The starting design was a 112-residue nanobody (VHH) directed at an addiction module antidote protein from Burkholderiales, possibly a single domain of it. With no laboratory measurements, all structures and effects described here came from computational prediction. Numbering is sequential along each chain and follows no antibody scheme.

Target: MKHTDWLNNKLKDDNFAAQYLTQAAQDLEPAVFIAALRHVVDARGGLAKVADVGNLSKASLYKAIPHSGQGNPTARTMFAALRASGLNLTFSAATQ

Starting design: EVQLVESGGGLVQAGGSLRLSCVASGISISDDDMAWYRQPPGNERDWVATILDGIKLYADSVKGRFTVSRDNAKNTLYLQMNSLEPEDTATYYCWDIDDDIWGQGTLVTVSS

Predicted structure:
Amino acid sequence: MKHTDWLNNKLKDDNFAAQYLTQAAQDLEPAVFIAALRHVVDARGGLAKVADVGNLSKASLYKAIPHSGQGNPTARTMFAALRASGLNLTFSAATQ
Amino acid sequence: EVQLVESGGGLVQAGGSLRLSCVASGISISDDDMAWYRQPPGNERDWVATILDGIKLYADSVKGRFTVSRDNAKNTLYLQMNSLEPEDTATYYCWDIDDDIWGQGTLVTVSS
């Protein structure tokens, strides 16, 4: 089984996808989170679904959330991707 | 020969701890995505934990109790299992996702 196929299958599980994005968000490098978000989107409806949910073009989405993580999505784009993926953003206080 | 060999299994009482090792030979597991799976008696293999570009992910049933780690110098993957429960009884398998290689498994039995 190819690594990509395994990850795509696991990311269809809600708890795995949420854990994956949460862990990626802990990295100081934003590209780590942006790449992880793209993997989740690809597993859960693709950029077409994000475009529909967010009233955005697919061309802009390819630039904003590339697999490389080298994009700069707006907050609107990030929330559209999360909604299209069936995920919520939650916050907790930084622990000490 | 390329292989992964798990060790560290055994019989332990509930609440106890074990550390499993998975030693790779014939390949380097440095920077490979790796997983632990387990097969309870009479059941299918279930995912336990993954290490993936430094991200560590866990099944809900083991989160907070198990920790996956890797020692690249020893070419070894570890699974630290704490607060063991009888439901953790299974044969534990190491999997190199990138190379698609499985180990032979190590049996963990947790008695109440």

The binder lay against helices near the target's N-terminus. Its Thr50, Trp95 and Ile97 surrounded target Trp6, which also hydrogen-bonded to framework Tyr37. In CDR2, Leu52, Ile55 and Leu57 together covered target Phe16, Gln19, Tyr20, Gln23 and Ala24, while framework Trp47 rested on target Lys10 and Phe16. Further hydrogen bonds joined binder Asp33, Asp60 and the Tyr58 backbone to target His3, Asn15 and Gln19, respectively. Each trial mutated the best design so far, the incumbent, and was judged against it.

In trial 1, Thr50→Met was predicted to weaken binding. The threonine had sat against target Trp6, and the variant could not be placed reliably. Methionine's longer chain may have lacked room beside the indole ring.

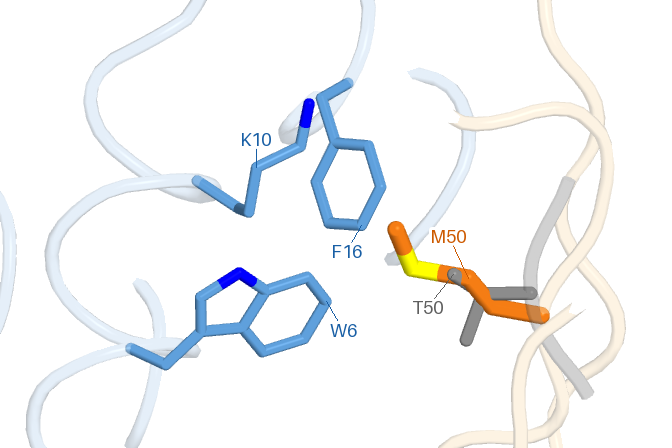
Thr50→Met near target Trp6, Lys10 and Phe16, with the old side chain gray, the new one orange and target residues blue. These views use one predicted model apiece and draw its polar contacts as dashes; the text goes by what most predictions agree on, which may be fewer bonds.

Ile97→Trp, in CDR3, was computed to be unfavorable in trial 2. The isoleucine had touched target His3 and Trp6. The variant's position was uncertain, but a large, rigid ring plausibly fitted there less well than an aliphatic chain.

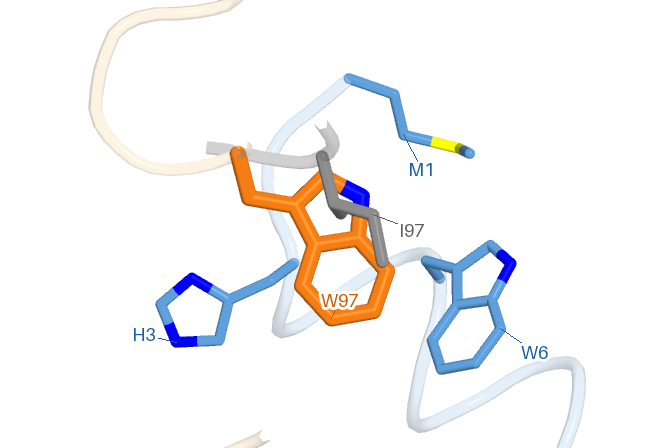
Ile97→Trp with target Met1, His3 and Trp6.

With Leu52→Pro in trial 3, the modelled interface deteriorated sharply. Leu52 had leaned on target Tyr20, and no dependable arrangement emerged for the variant. Proline may have both shortened that reach and distorted the CDR2 backbone.

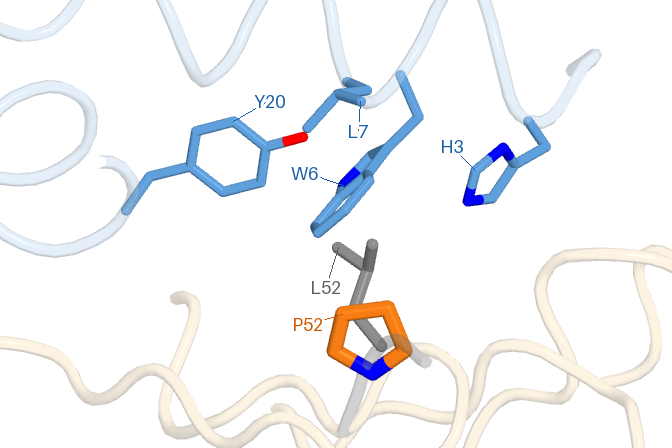
Leu52→Pro, overlaid on the earlier design's pose, with target His3, Trp6, Leu7 and Tyr20.

Trial 4, Leu57→Val, was predicted to strengthen binding and became the incumbent. Valine kept leucine's contacts with target Phe16, Gln19 and Tyr20. Binder Ile55 now also reached Tyr20 and binder Lys63 met Gln19, while Asp60 ceased to pack against Asn15. The shorter side chain may have let CDR2 settle closer to the helix.

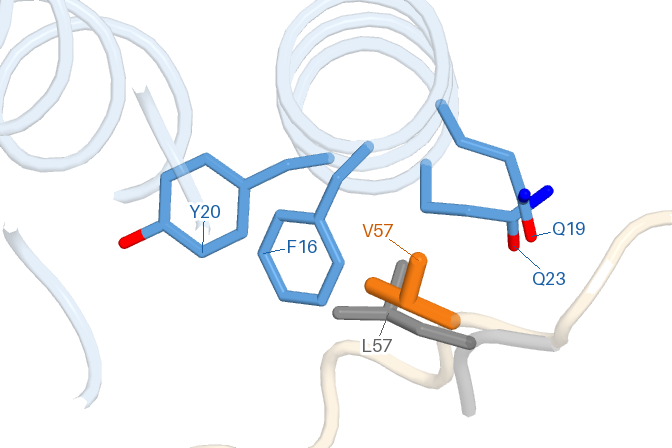
Leu57→Val with target Phe16, Gln19, Tyr20 and Gln23.

Asp99→Arg left predicted binding about the same in trial 5 and was not kept. Neither side chain at this CDR3 position engaged the target consistently, which probably explained why reversing the charge mattered little. Binder Asp60 regained its packing on target Asn15.

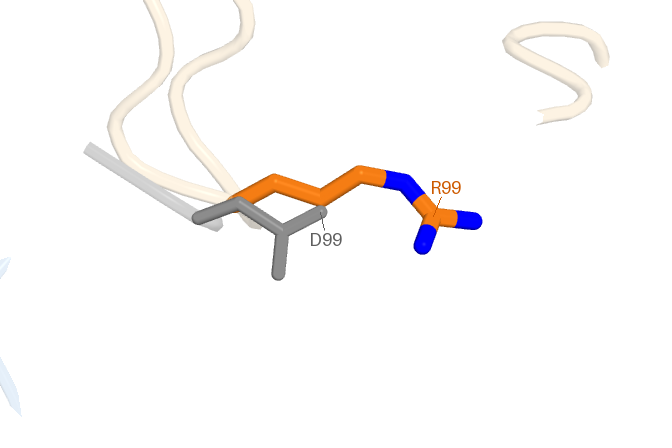
Asp99→Arg, with no target residue close enough to be drawn.

In trial 6, Trp95→Val was predicted to be very harmful. The CDR3 tryptophan had rested against target Trp6, whereas valine held no lasting contact. Binder Leu52 picked up Trp6 and Asp98 picked up target His3, but these evidently did not replace the broad aromatic surface.

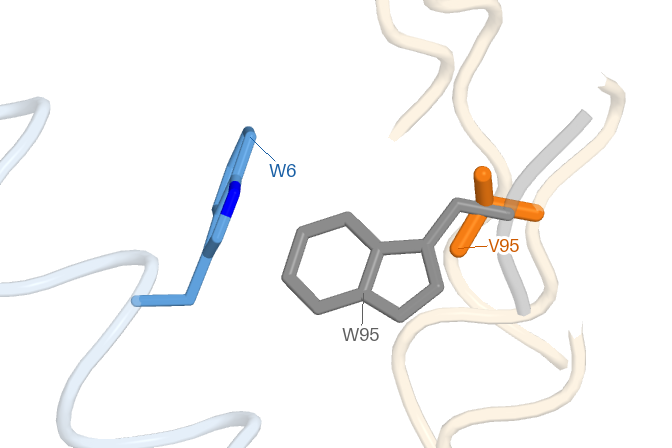
Trp95→Val with target Trp6.

The trial 7 variant, Asp53→Glu + Tyr58→Pro + Asp98→Pro, was predicted to bind much more weakly, and its placement was uncertain. Asp53 had made no persistent contact, Asp98 had grazed target His3, and the Tyr58 backbone had hydrogen-bonded to target Gln19. Proline restricts the backbone and lacks an amide hydrogen, so it could have disrupted that bond, but no single mutation could be blamed.

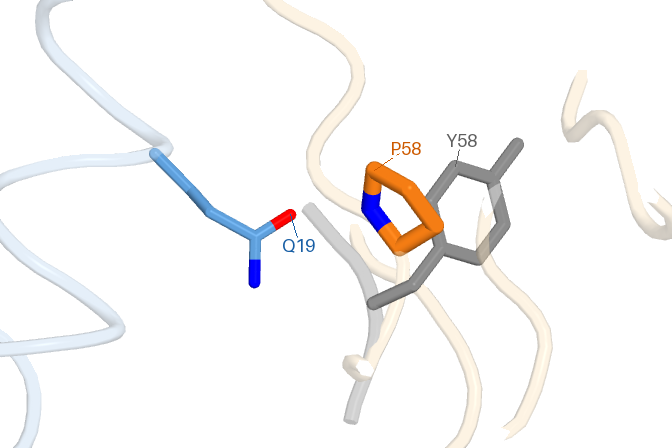
Tyr58→Pro with target Gln19.

Ile55→Phe was computed to be strongly unfavorable in trial 8. The isoleucine had lain across target Tyr20, Gln23 and Ala24. No trustworthy pose was found for the variant, and the wider ring may have suited that surface poorly.

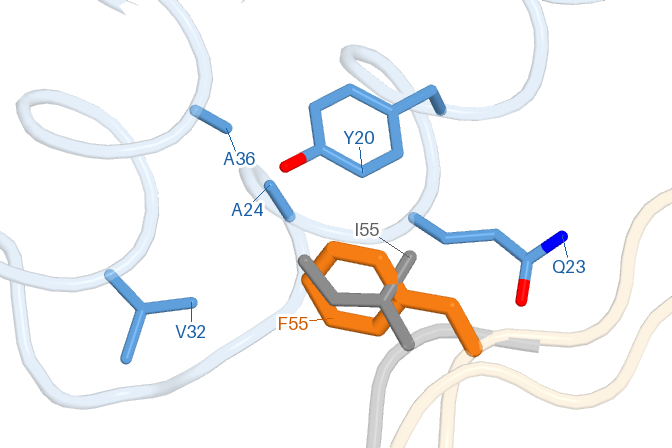
Ile55→Phe with target Tyr20, Gln23, Ala24, Val32 and Ala36.

In trial 9, Tyr58→Ile improved the modelled interface and was carried forward. The backbone hydrogen bond to target Gln19 persisted, binder Leu52 gained target Trp6, and binder Lys63 lost Gln19. Since position 58 bonded through its main chain, the benefit was probably indirect, perhaps because a β-branched residue steadied the strand.

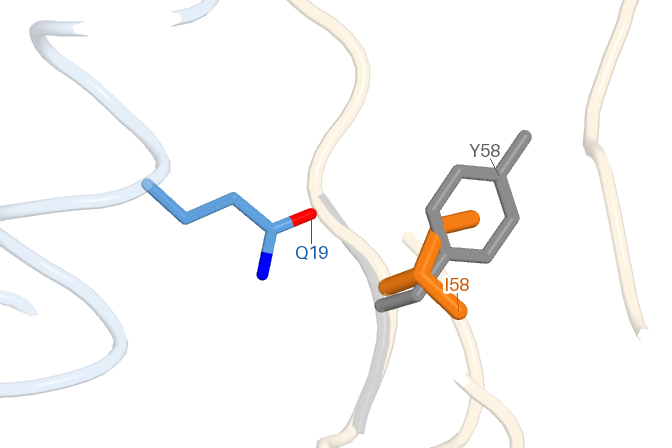
Tyr58→Ile with target Gln19.

Leu52→Ile + Ile97→Leu + Asp98→Ser was predicted to bind more tightly in trial 10 and became the incumbent. Leu52 had by then touched target Trp6, Phe16 and Tyr20, whereas Ile52 met Trp6 and Leu7. Leu97 retained target His3 and Trp6, and Ser98 only brushed His3, to which Asp98 had been hydrogen-bonded. Reshaped hydrophobic packing around Trp6 may have outweighed the lost bond, although the mutations were not tested separately.

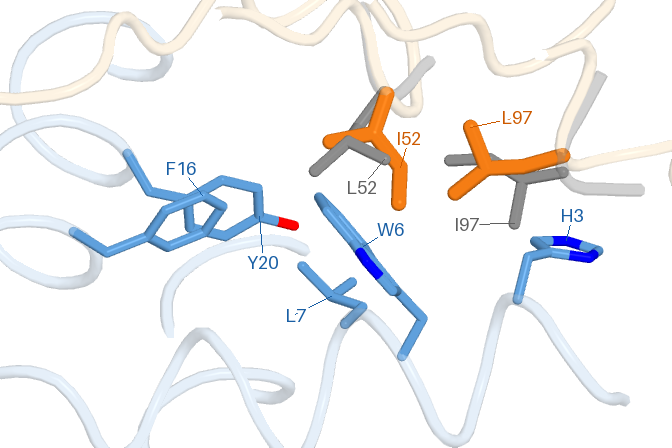
Leu52→Ile and Ile97→Leu with target His3, Trp6, Leu7, Phe16 and Tyr20.

Trial 11, Ser28→Thr + Asp53→Lys + Ser98→Glu, was computed to be roughly neutral, and the incumbent stood. Position 28, in CDR1, made no stable contact in either form. Position 53 traded glancing contact with target Tyr20 and His39 for an equally faint one with His3, and position 98 still only skimmed His3. The altered charges were apparently too peripheral to matter.

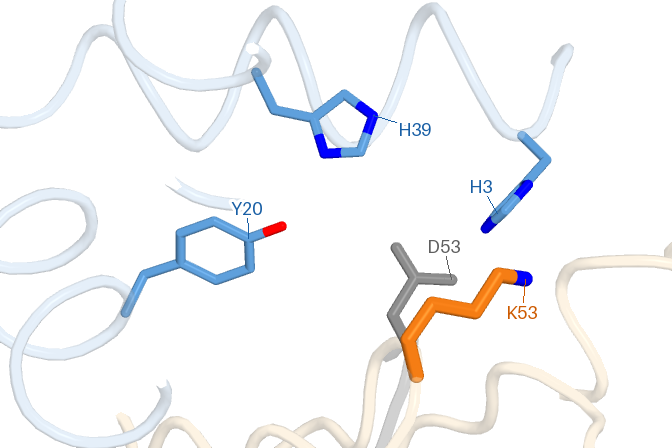
Asp53→Lys with target His3, Tyr20 and His39.

Alone, Ser28→Thr was predicted to be harmless in trial 12, but offered no gain and was dropped. Neither serine nor threonine stayed in touch with the target, so the added methyl group presumably had nothing to meet.

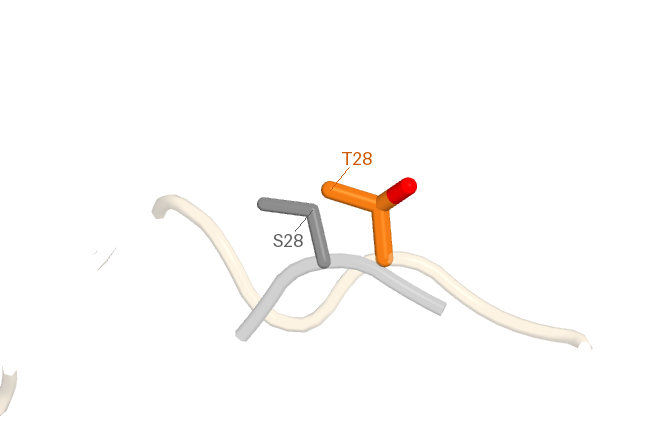
Ser28→Thr, with no target residue within drawing range.

Trial 13 applied Ile55→Phe to the newer incumbent, and the mutation was predicted to weaken binding, though less severely than before. Phenylalanine kept isoleucine's contacts with target Tyr20, Ala24 and Val32 and added Gln23. Binder Ile52 gained target His3 and binder Asp53 hydrogen-bonded to Tyr20, but Val57 lost Tyr20. The ring may have displaced its CDR2 neighbours, so that wider contact did not mean a better fit.

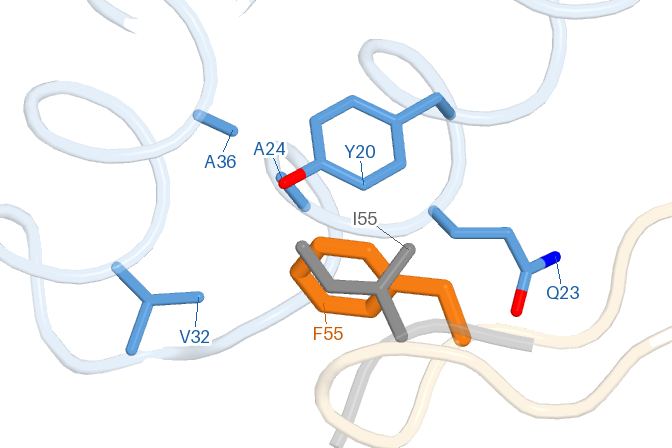
Ile55→Phe with target Tyr20, Gln23, Ala24, Val32 and Ala36.

The modelled interface was essentially unchanged by Ile58→Val in trial 14, and isoleucine stayed. Both residues made the backbone hydrogen bond to target Gln19, consistent with β-branching mattering more here than side-chain length.

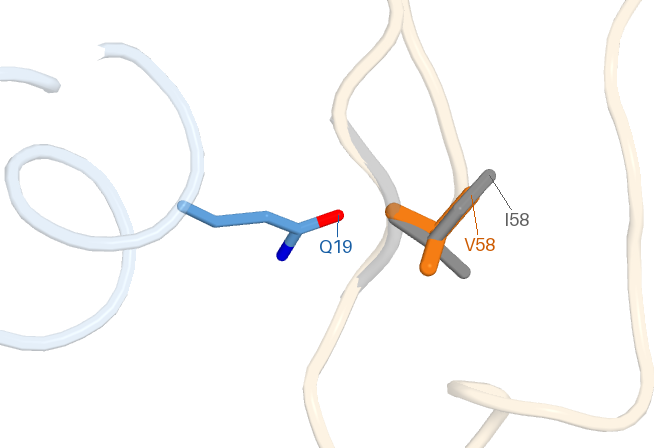
Ile58→Val with target Gln19.

In trial 15, Gly54→Thr made little difference to predicted binding and was not adopted. Glycine had formed no regular contact, while threonine hydrogen-bonded to target Asp27. Binder Ile52, however, lost target Trp6, and the two effects may have cancelled.

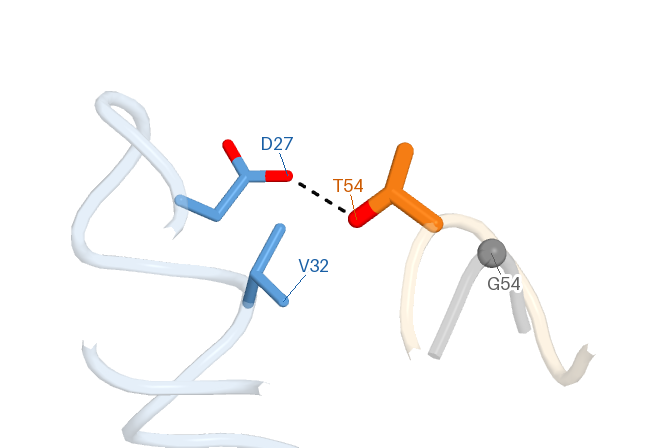
Gly54→Thr with target Asp27 and Val32.

Asp53→Lys by itself was computed to be neutral in trial 16, leaving the incumbent in place. Aspartate had grazed target Tyr20 and His39, and lysine grazed His3. Neither charge appeared to find a firm partner.

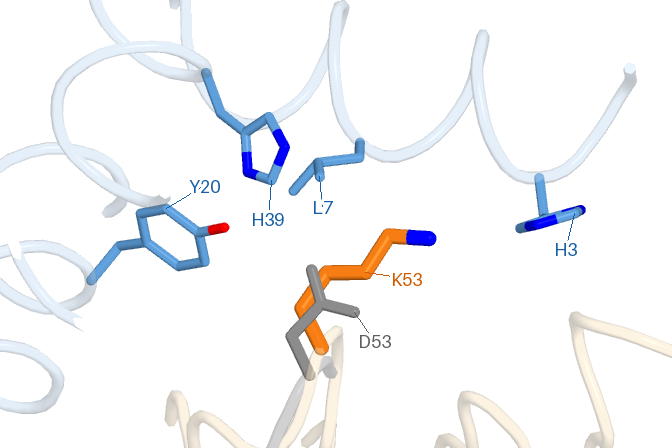
Asp53→Lys with target His3, Leu7, Tyr20 and His39.

The best design overall was that of trial 10, carrying Leu52→Ile + Leu57→Val + Tyr58→Ile + Ile97→Leu + Asp98→Ser. It was predicted to bind much more tightly than the starting design, although confidence in its modelled interface was only moderate.

Final design: EVQLVESGGGLVQAGGSLRLSCVASGISISDDDMAWYRQPPGNERDWVATIIDGIKVIADSVKGRFTVSRDNAKNTLYLQMNSLEPEDTATYYCWDLSDDIWGQGTLVTVSS

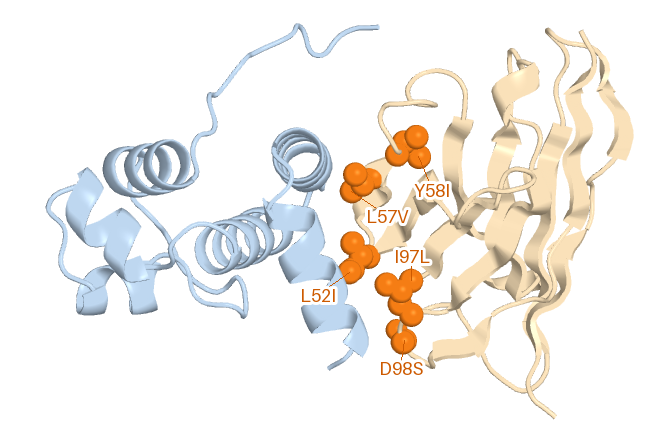
The final complex, with the target pale blue, the binder pale orange and side chains differing from the start as orange spheres.

The predictions favored a binder that enclosed target Trp6 and covered the neighbouring Phe16 and Tyr20. Around Trp6, this meant a large aromatic at binder position 95, a small residue at 50 and branched aliphatic chains at 52 and 97, supported by framework Tyr37 and Trp47. Along the helix bearing Tyr20, it meant isoleucine at 55, valine at 57, and isoleucine or valine at 58 with its backbone bonded to target Gln19. Binder Asp33 and Asp60 kept their hydrogen bonds to target His3 and Asn15, but were never varied. The predictions argued against extra bulk at 50, 55 and 97, shrinking Trp95, and proline at 52 or, less certainly, at 58 or 98. The substitutions tried at 28, 53, 54 and 99 brought no computed gain, so the fit of hydrophobic side chains appeared to matter more than charges or hydrogen bonds at the rim.